# Tuning a minibinder against a nucleotidyl transferase domain

The target was a polymerase nucleotidyl transferase domain-containing protein from Betaproteobacteria; the sequence used may be just one domain of it.

Target sequence: MGTLDTLHSKRKEILDTAARHGARNVRVFGSVARGSDTDESDIDLLVEFEPDRSLYDLVGLQLDIESLLGRRADVVTEGSLSTYLRERVLAEAFPL

Starting binder, 90 residues: MKSDLERAKSLSEREIEALIKKAGKILIQKHGYTEEQIKAIPNYYKKLYERDEKEFEEEMEEVENNPNLSKELRKFMLGIMVYLLEYKKR

The predicted pose of the binder on its target:
């Protein structure tokens, strides 16, 4: 089963986990979004947090996603990216 | 609402290691720090902790209350100091 298929099969669990941490609008980017991923690729997720959430919530979400998927994950927000990276990430990201 | 110091002290060892790593990455990618600068900060606090525990505790309070630190830098520094205090005692 490919990485994107795995993400879709666990979509509800991923979104529920994000909601528990105050995160919404979960999108996939990076090698998985481009279709160039391998089984060793990180799972790159872009999320939006409710107000008054912080890096503490992002780290908690990332760790829970890694536990859920059994793979390394990289959770980011628009505000955590440089201007250059933000543009590239937003151009390729798509909803889970 | 909990302060950054209180939040950091409530984290497990795994969580605080993840916080330190993520904050350091953001400092490099967004705030212009070099890897050498990011590696030097833990070494500084390790030496301070070993040399003078009261000065270390005063530094934690000073970092917590410093309005000139970015959110990421404050969390990175406090994360390291809490990690040393709670999980890497010497």
């Amino acid at each position: 089963m490919g990485t994107l298929d795995t993400l879709h099969s666990k979509r509800k669990e991923i979104l529920d986990t994000a909601a528990r941490h105050g995160a919404r609008n979960v999108r996939v980017f990076g090698s998985v979004a481009r279709g160039s991923d391998t089984d060793e690729s990180d799972i790159d997720l872009l999320v939006e947090f409710e107000p008054d959430r912080s890096l503490y919530d992002l780290v908690g979400l990332q760790l829970d996603i890694e536990s859920l998927l059994g793979r390394r994950a990289d959770v980011v927000t628009e505000g955590s990216l440089s201007t250059y990276l933000r543009e590239r990430v937003l151009a390729e990201a798509f909803p889970l | 609402m909990k302060s950054d110091l209180e939040r950091a002290k409530s984290l497990s060892e795994r969580e605080i290691e993840a916080l330190i790593k993520k904050a350091g990455k953001i400092l490099i990618q967004k705030h212009g720090y070099t890897e050498e600068q990011i590696k030097a900060i833990p070494n500084y606090y390790k030496k301070l902790y070993e040399r003078d525990e009261k000065e270390f505790e005063e530094e934690m309070e000073e970092v917590e209350n410093n309005p000139n630190l970015s959110k990421e830098l404050r969390k990175f520094m406090l994360g390291i100091m809490v990690y040393l205090l709670e999980y890497k005692k010497r």

The site on the target centred on a helix bearing L55, Y56, V59 and L63, with polar D57 and Q62 among them. Beside it lay a strand carrying D74 and V75, then a stretch from G79 to L85. The binder laid its second helix across this surface, while its first and fifth helices approached target Y56.

All structures and binding outcomes here were predicted in silico, with designs judged by a model's interface score rather than by experiment. Each trial altered the working design, meaning the best one so far. Substitutions always refer to the binder.

## Trial 1

D4R/K22F ranked far lower than the starting design, and the model could not place it reliably. Binder D4 had hydrogen-bonded to target Y56. Binder K22 had lain against target L58, formed a salt bridge with D74, and hydrogen-bonded to Q62 and the V75 backbone. Phenylalanine can make none of those polar bonds, a plausible cost, though the charge reversal at position 4 may also have hurt.

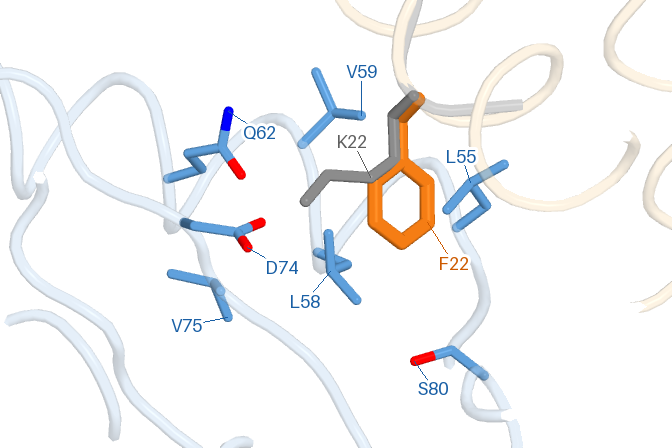
K22F laid onto the earlier design's pose near target L58, Q62, D74 and V75, with the old side chain gray, the new one orange and target residues blue. Only one of the repeated predictions is pictured each time, with dashes for its possible hydrogen bonds; the text counts only contacts that most of the models share.

## Trial 2

A18K/L19F/K25Y was expected to reduce affinity sharply and gave no dependable pose. On the binder's second helix, A18 had touched target L63, L19 had nestled among L55, Y56 and V59, and K25 had paired with D74. The trial put a charge beside a leucine, enlarged a central side chain and removed a salt bridge, any of which could have contributed.

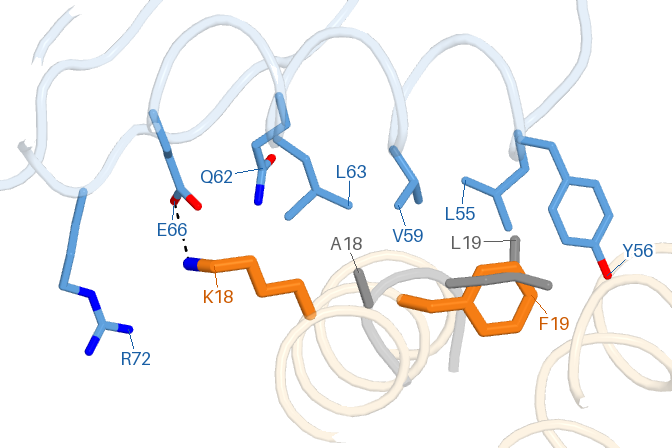
L19F and A18K near target L55, Y56, V59 and L63.

## Trial 3

G24A/K75Y ranked higher and became the working design. In the binder's fifth helix, Y75 rested on target L55 and Y56 as the lysine had, and an uncharged ring may suit that hydrophobic pair better. Binder position 24 made no lasting target contact, but alanine generally stabilizes a helix relative to glycine, so either substitution could have helped. Elsewhere, binder K22 gained contact with target L55 and binder K30 with target L81, while binder D4 lost one hydrogen bond to target Y56.

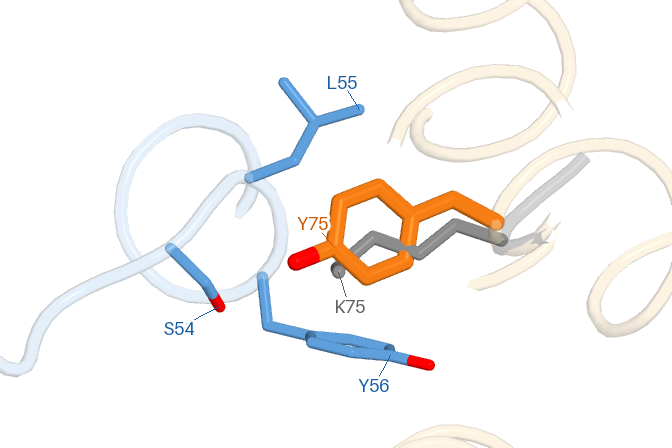
K75Y beside target S54, L55 and Y56.

## Trial 4

R7H/R14P/I26L/Y75E was much inferior by the score, with its placement unresolved. Binder R7 had contacted target Y56 and formed a salt bridge with D57, while binder R14 and I26 had touched target L63 and S80, respectively. Likely liabilities included the shorter, mostly neutral histidine, a proline in the main binding helix, and a carboxylate facing target L55 and Y56.

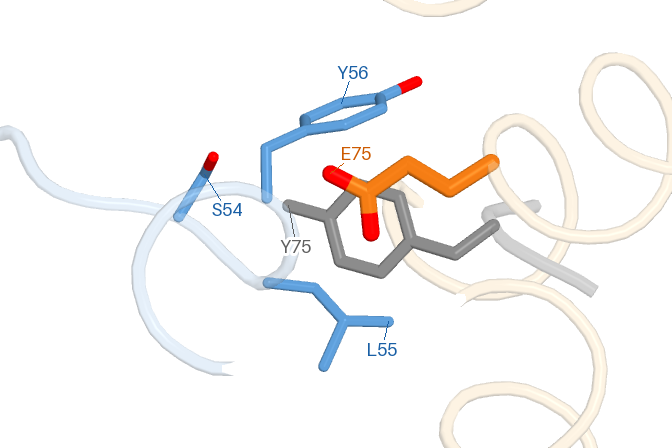
Y75E next to target S54, L55 and Y56.

## Trial 5

With R7V/R14G/K22E, predicted affinity fell steeply and no convincing complex emerged. Valine could not reproduce binder R7's salt bridge to target D57, and glycine removed the side chain that had met target L63. Glutamate at binder position 22 would also face target D74 with a like charge, probably turning attraction into repulsion.

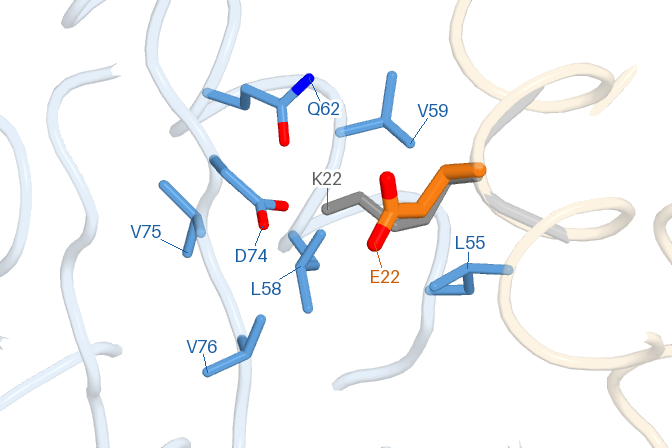
K22E laid onto the earlier design's pose, near target L55, L58, Q62, D74 and V75.

## Trial 6

A8V/A18L/K22F/K25F ranked far below the working design and lacked a trustworthy pose. Binder A8 had only grazed target Y56, and binder A18 had sat against target L63; both grew larger. The two phenylalanines replaced both lysines that paired with target D74, and extra hydrophobic surface would be unlikely to compensate an aspartate stripped of its partners.

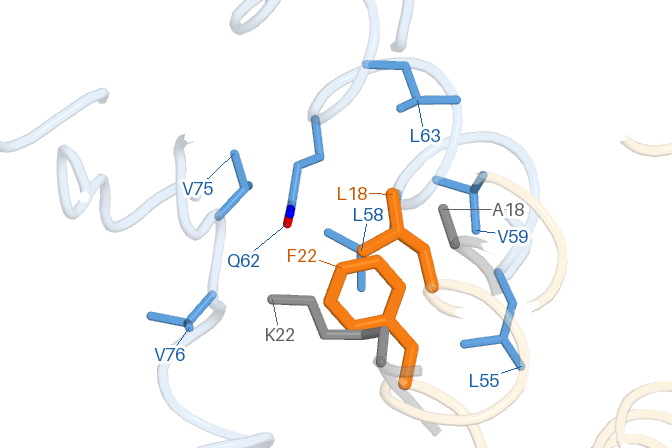
K22F and A18L near target L55, L58, V59, Q62 and L63.

## Trial 7

A18G/L19M was expected to reduce affinity greatly, and its binding mode was uncertain. Glycine removed the methyl group touching target L63 and may have loosened the binder's helix. Methionine remained hydrophobic, but its flexible, unbranched chain may fit target L55, Y56 and V59 less snugly than leucine did.

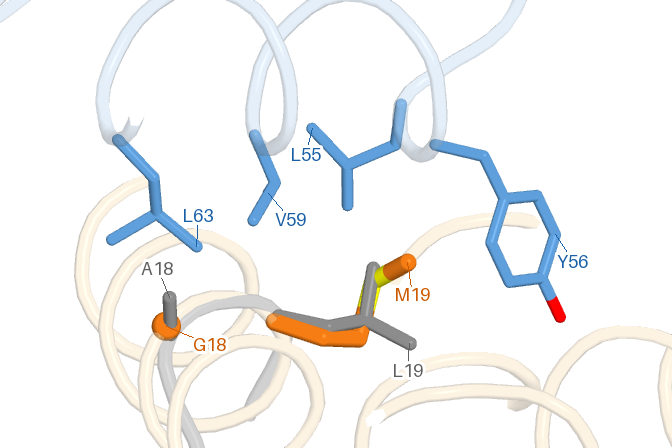
L19M and A18G facing target L55, Y56, V59 and L63.

## Trial 8

L11F/K22R/K30R ranked much lower, although it retained a modelled pose. Binder F11, in a loop, added target V59 to its Y56 contact, and binder R14 gained a salt bridge with target E66. However, binder R22 and K25 no longer paired with target D74, even though R22 preserved the lysine's hydrogen bonds. Binder R30 kept the bond to the target's G79 backbone but left L81, and binder I26 lost target S80. Positive charge alone evidently did not secure the D74 pairing; side-chain shape may have mattered too.

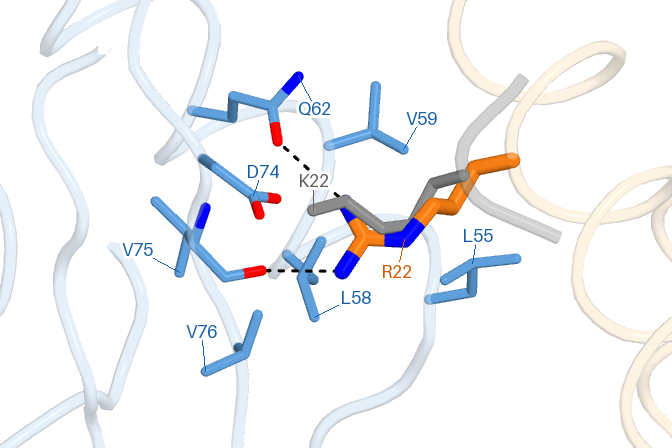
K22R among target L55, L58, Q62, D74 and V75.

## Trial 9

By the score, L11S/E15D/Q29N/K30E was far inferior, and the model settled on no clear pose. Binder L11, E15 and Q29 had touched target Y56, L63 and L85, respectively, and each replacement shortened the reach. Glutamate at binder position 30 might have suited nearby target R86, but could not donate the lysine's hydrogen bond to the G79 backbone.

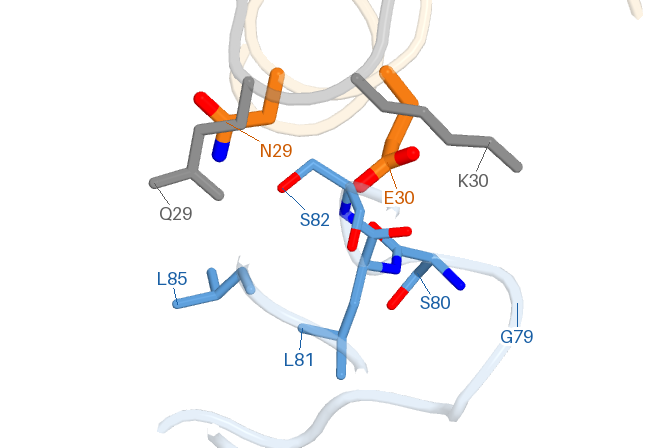
K30E and Q29N beside target G79, S80, L81 and L85.

## Trial 10

A8V/Y75K dropped far down the ranking, leaving no reliable complex. It restored the binder's original lysine beside target L55 and Y56 and put a branched side chain where alanine had skimmed Y56. The result fitted a preference for tyrosine at position 75, but valine, a poorer helix former, might equally have been responsible.

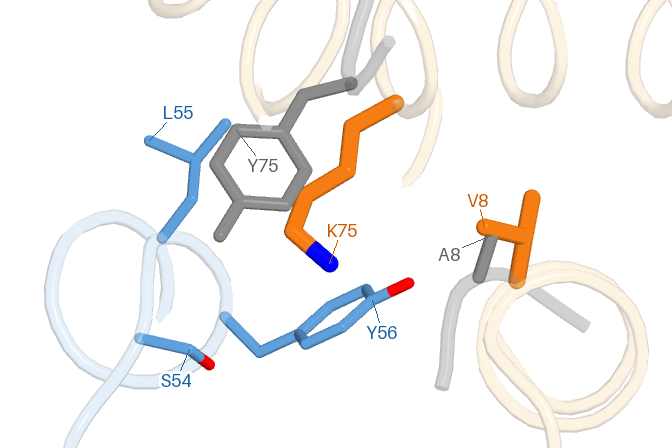
Y75K and A8V near target S54, L55 and Y56.

## Trial 11

A large reduction in affinity was predicted for A18E/L19M, whose pose was also in doubt. Glutamate brought charge to the binder's contact with hydrophobic target L63, while methionine again replaced the leucine against L55, Y56 and V59. Sharing L19M with trial 7 made it a suspect, though it was never tested alone.

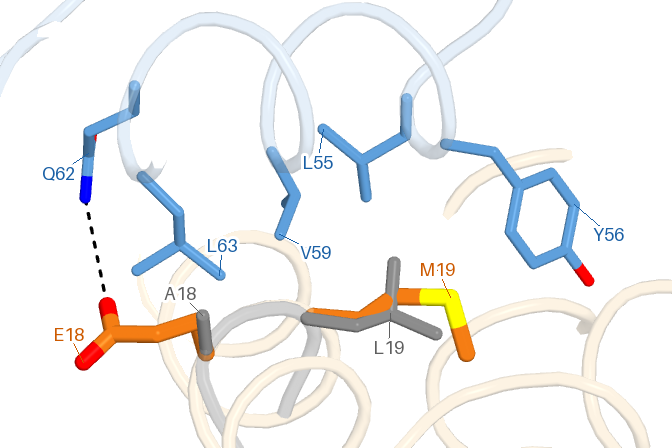
L19M and A18E opposite target L55, Y56, V59 and L63.

## Trial 12

I26N/K30Q ranked far lower while still giving a pose. Where binder I26 had packed against target S80, the polar N26 only brushed S80 and L55. Binder Q30 touched target S80 and bonded to its backbone, giving up the lysine's contacts with G79 and L81. Removing a positive charge near target R86 apparently did not offset these changes.

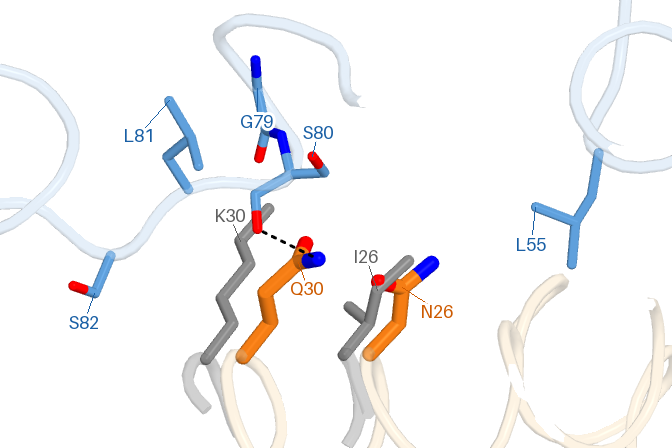
K30Q and I26N near target L55, G79, S80 and L81.

## Trial 13

L11V/L19F/Y75F was heavily inferior by the score and could not be docked with confidence. All three binder positions had touched target Y56, and the latter two also met L55. Every replacement was hydrophobic, which suggested that fit mattered here: valine was shorter, phenylalanine at 19 bulkier, and phenylalanine at 75 lacked the hydroxyl.

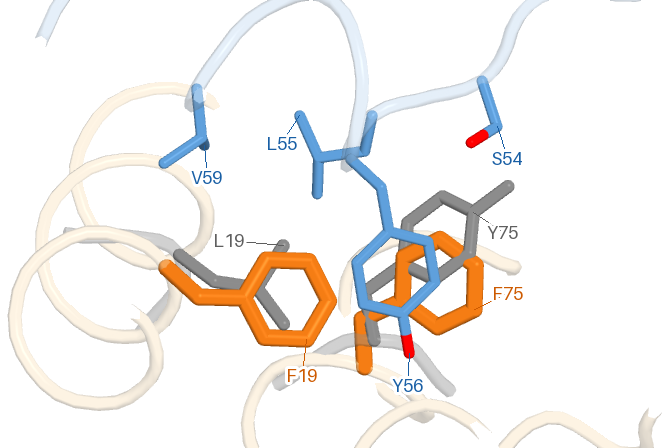
L19F and Y75F around target L55, Y56 and V59.

## Trial 14

E17K/K21F/E72D/L85Y was expected to enhance affinity and became the working design. These positions, in the binder's second and fifth helices, made no persistent target contact before or after. Binder K30 no longer sat close to the like charge of target R86, which may have eased repulsion, but the contacts otherwise left the gain unexplained.

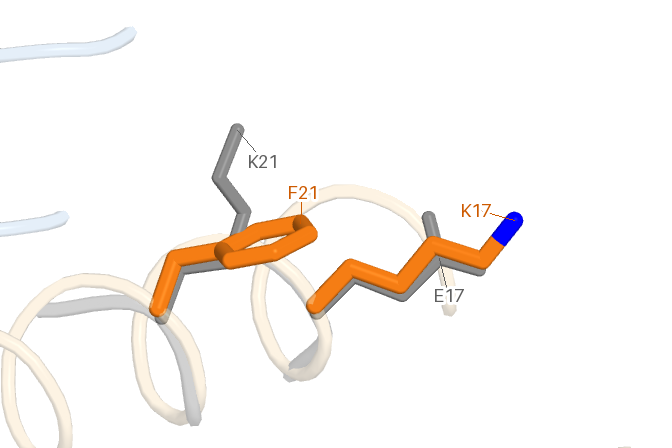
E17K and K21F, with no target residue close enough to draw.

## Trial 15

D4E/E15D/K30Q/Y75K ranked well below the new working design, by a wide margin and without a credible pose. The acidic swaps altered the binder's side-chain lengths beside target Y56 and L63. Glutamine replaced the lysine bonded to the target's G79 backbone, and the ring against L55 and Y56 was gone. The last three substitutions had each appeared in earlier low-ranking combinations, so the cause remained ambiguous.

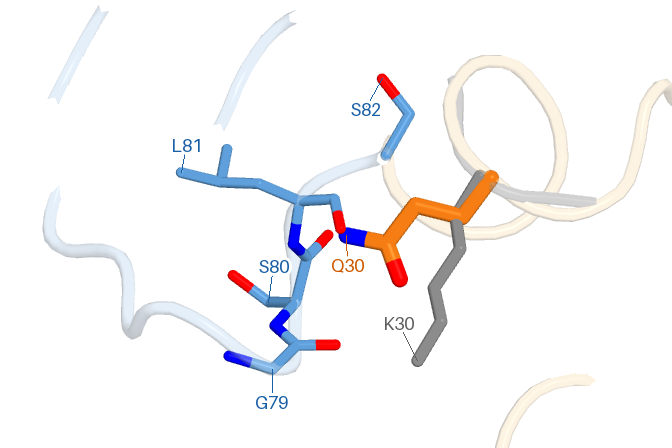
K30Q laid onto the earlier design's pose, beside target G79, S80, L81 and S82.

## Trial 16

R14E/E53I/M77K proved superior by the score and was carried forward. Binder E14 kept the arginine's contact with target L63 but lost its hydrogen bond to S67, and binder A18 gained contact with target V59. Positions 53 and 77, in the binder's fourth and fifth helices, had no stable target contacts. The second helix may have seated more closely, though no single substitution could be credited.

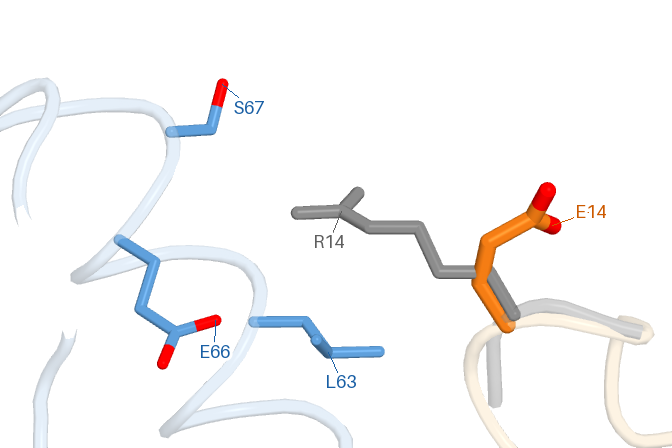
R14E near target L63, E66 and S67.

## Trial 17

R7Q/A8S/A18Y/L19I was expected to reduce affinity substantially, despite forming new contacts. Binder Y18 reached beyond target V59 and L63 to Q62 and hydrogen-bonded to E66. Binder S8 traded packing against target Y56 for a hydrogen bond, and binder I19 kept the leucine's partners. However, binder Q7 lacked the salt bridge to target D57, and binder I26 lost target L55. Those losses, or crowding by the tyrosine, may have outweighed the additions.

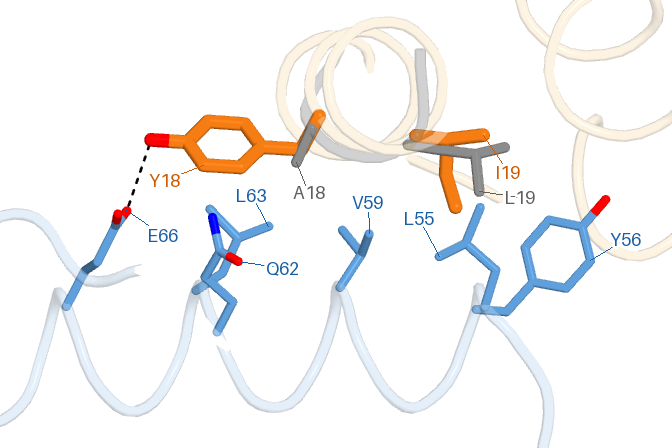
A18Y and L19I against target L55, Y56, V59, L63 and E66.

## Trial 18

S3T/I80V/K88Y ranked about level with the working design and was not adopted. Binder positions 3 and 88 lay in loops and position 80 in the fifth helix. None held a contact with the target before or after, consistent with the unchanged standing.

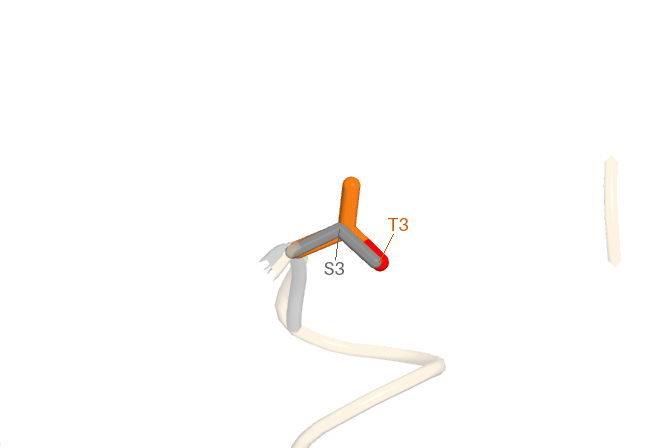
S3T, with no target residue near enough to show.

## The final design and the target's preferences

The best design overall came from trial 16 and combined G24A/K75Y, E17K/K21F/E72D/L85Y and R14E/E53I/M77K. It ranked far above the start, with a confidently predicted interface.

Final sequence: MKSDLERAKSLSEEEIKALIFKAAKILIQKHGYTEEQIKAIPNYYKKLYERDIKEFEEEMEEVENNPNLSKDLRYFKLGIMVYLYEYKKR

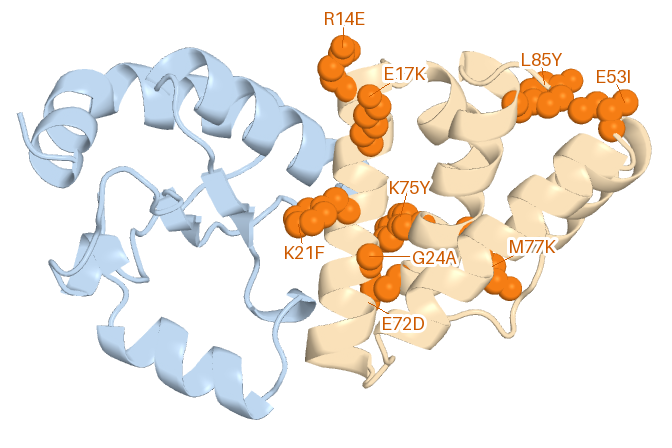
The whole final complex, with the target pale blue, the binder pale orange and side chains that differ from the start as orange spheres.

Since substitutions always came in groups, preferences at single positions remained inferences. The predictions favored close hydrophobic cover for target L55, Y56 and V59, built from binder L19 and Y75, with L11 and a small A8 beside Y56. Over target L63, they favored alanine at binder position 18, flanked by the long side chains of E14 and E15.

Around that patch, they favored specific polar partners. Binder K22 and K25 paired with target D74, and K22 also bonded to Q62 and the V75 backbone. Binder R7 met target D57, binder D4 bonded to target Y56, and binder K30 reached the target's G79 backbone. Binder I26 added hydrophobic contact with target L55 and S80, and binder Q29 touched target L85.

The predictions disfavored combinations that replaced those lysines or R7, reshaped L19, resized A18, removed Y75, or put glycine or proline into the second helix. The designs they preferred kept this contact network and varied mostly the residues around it.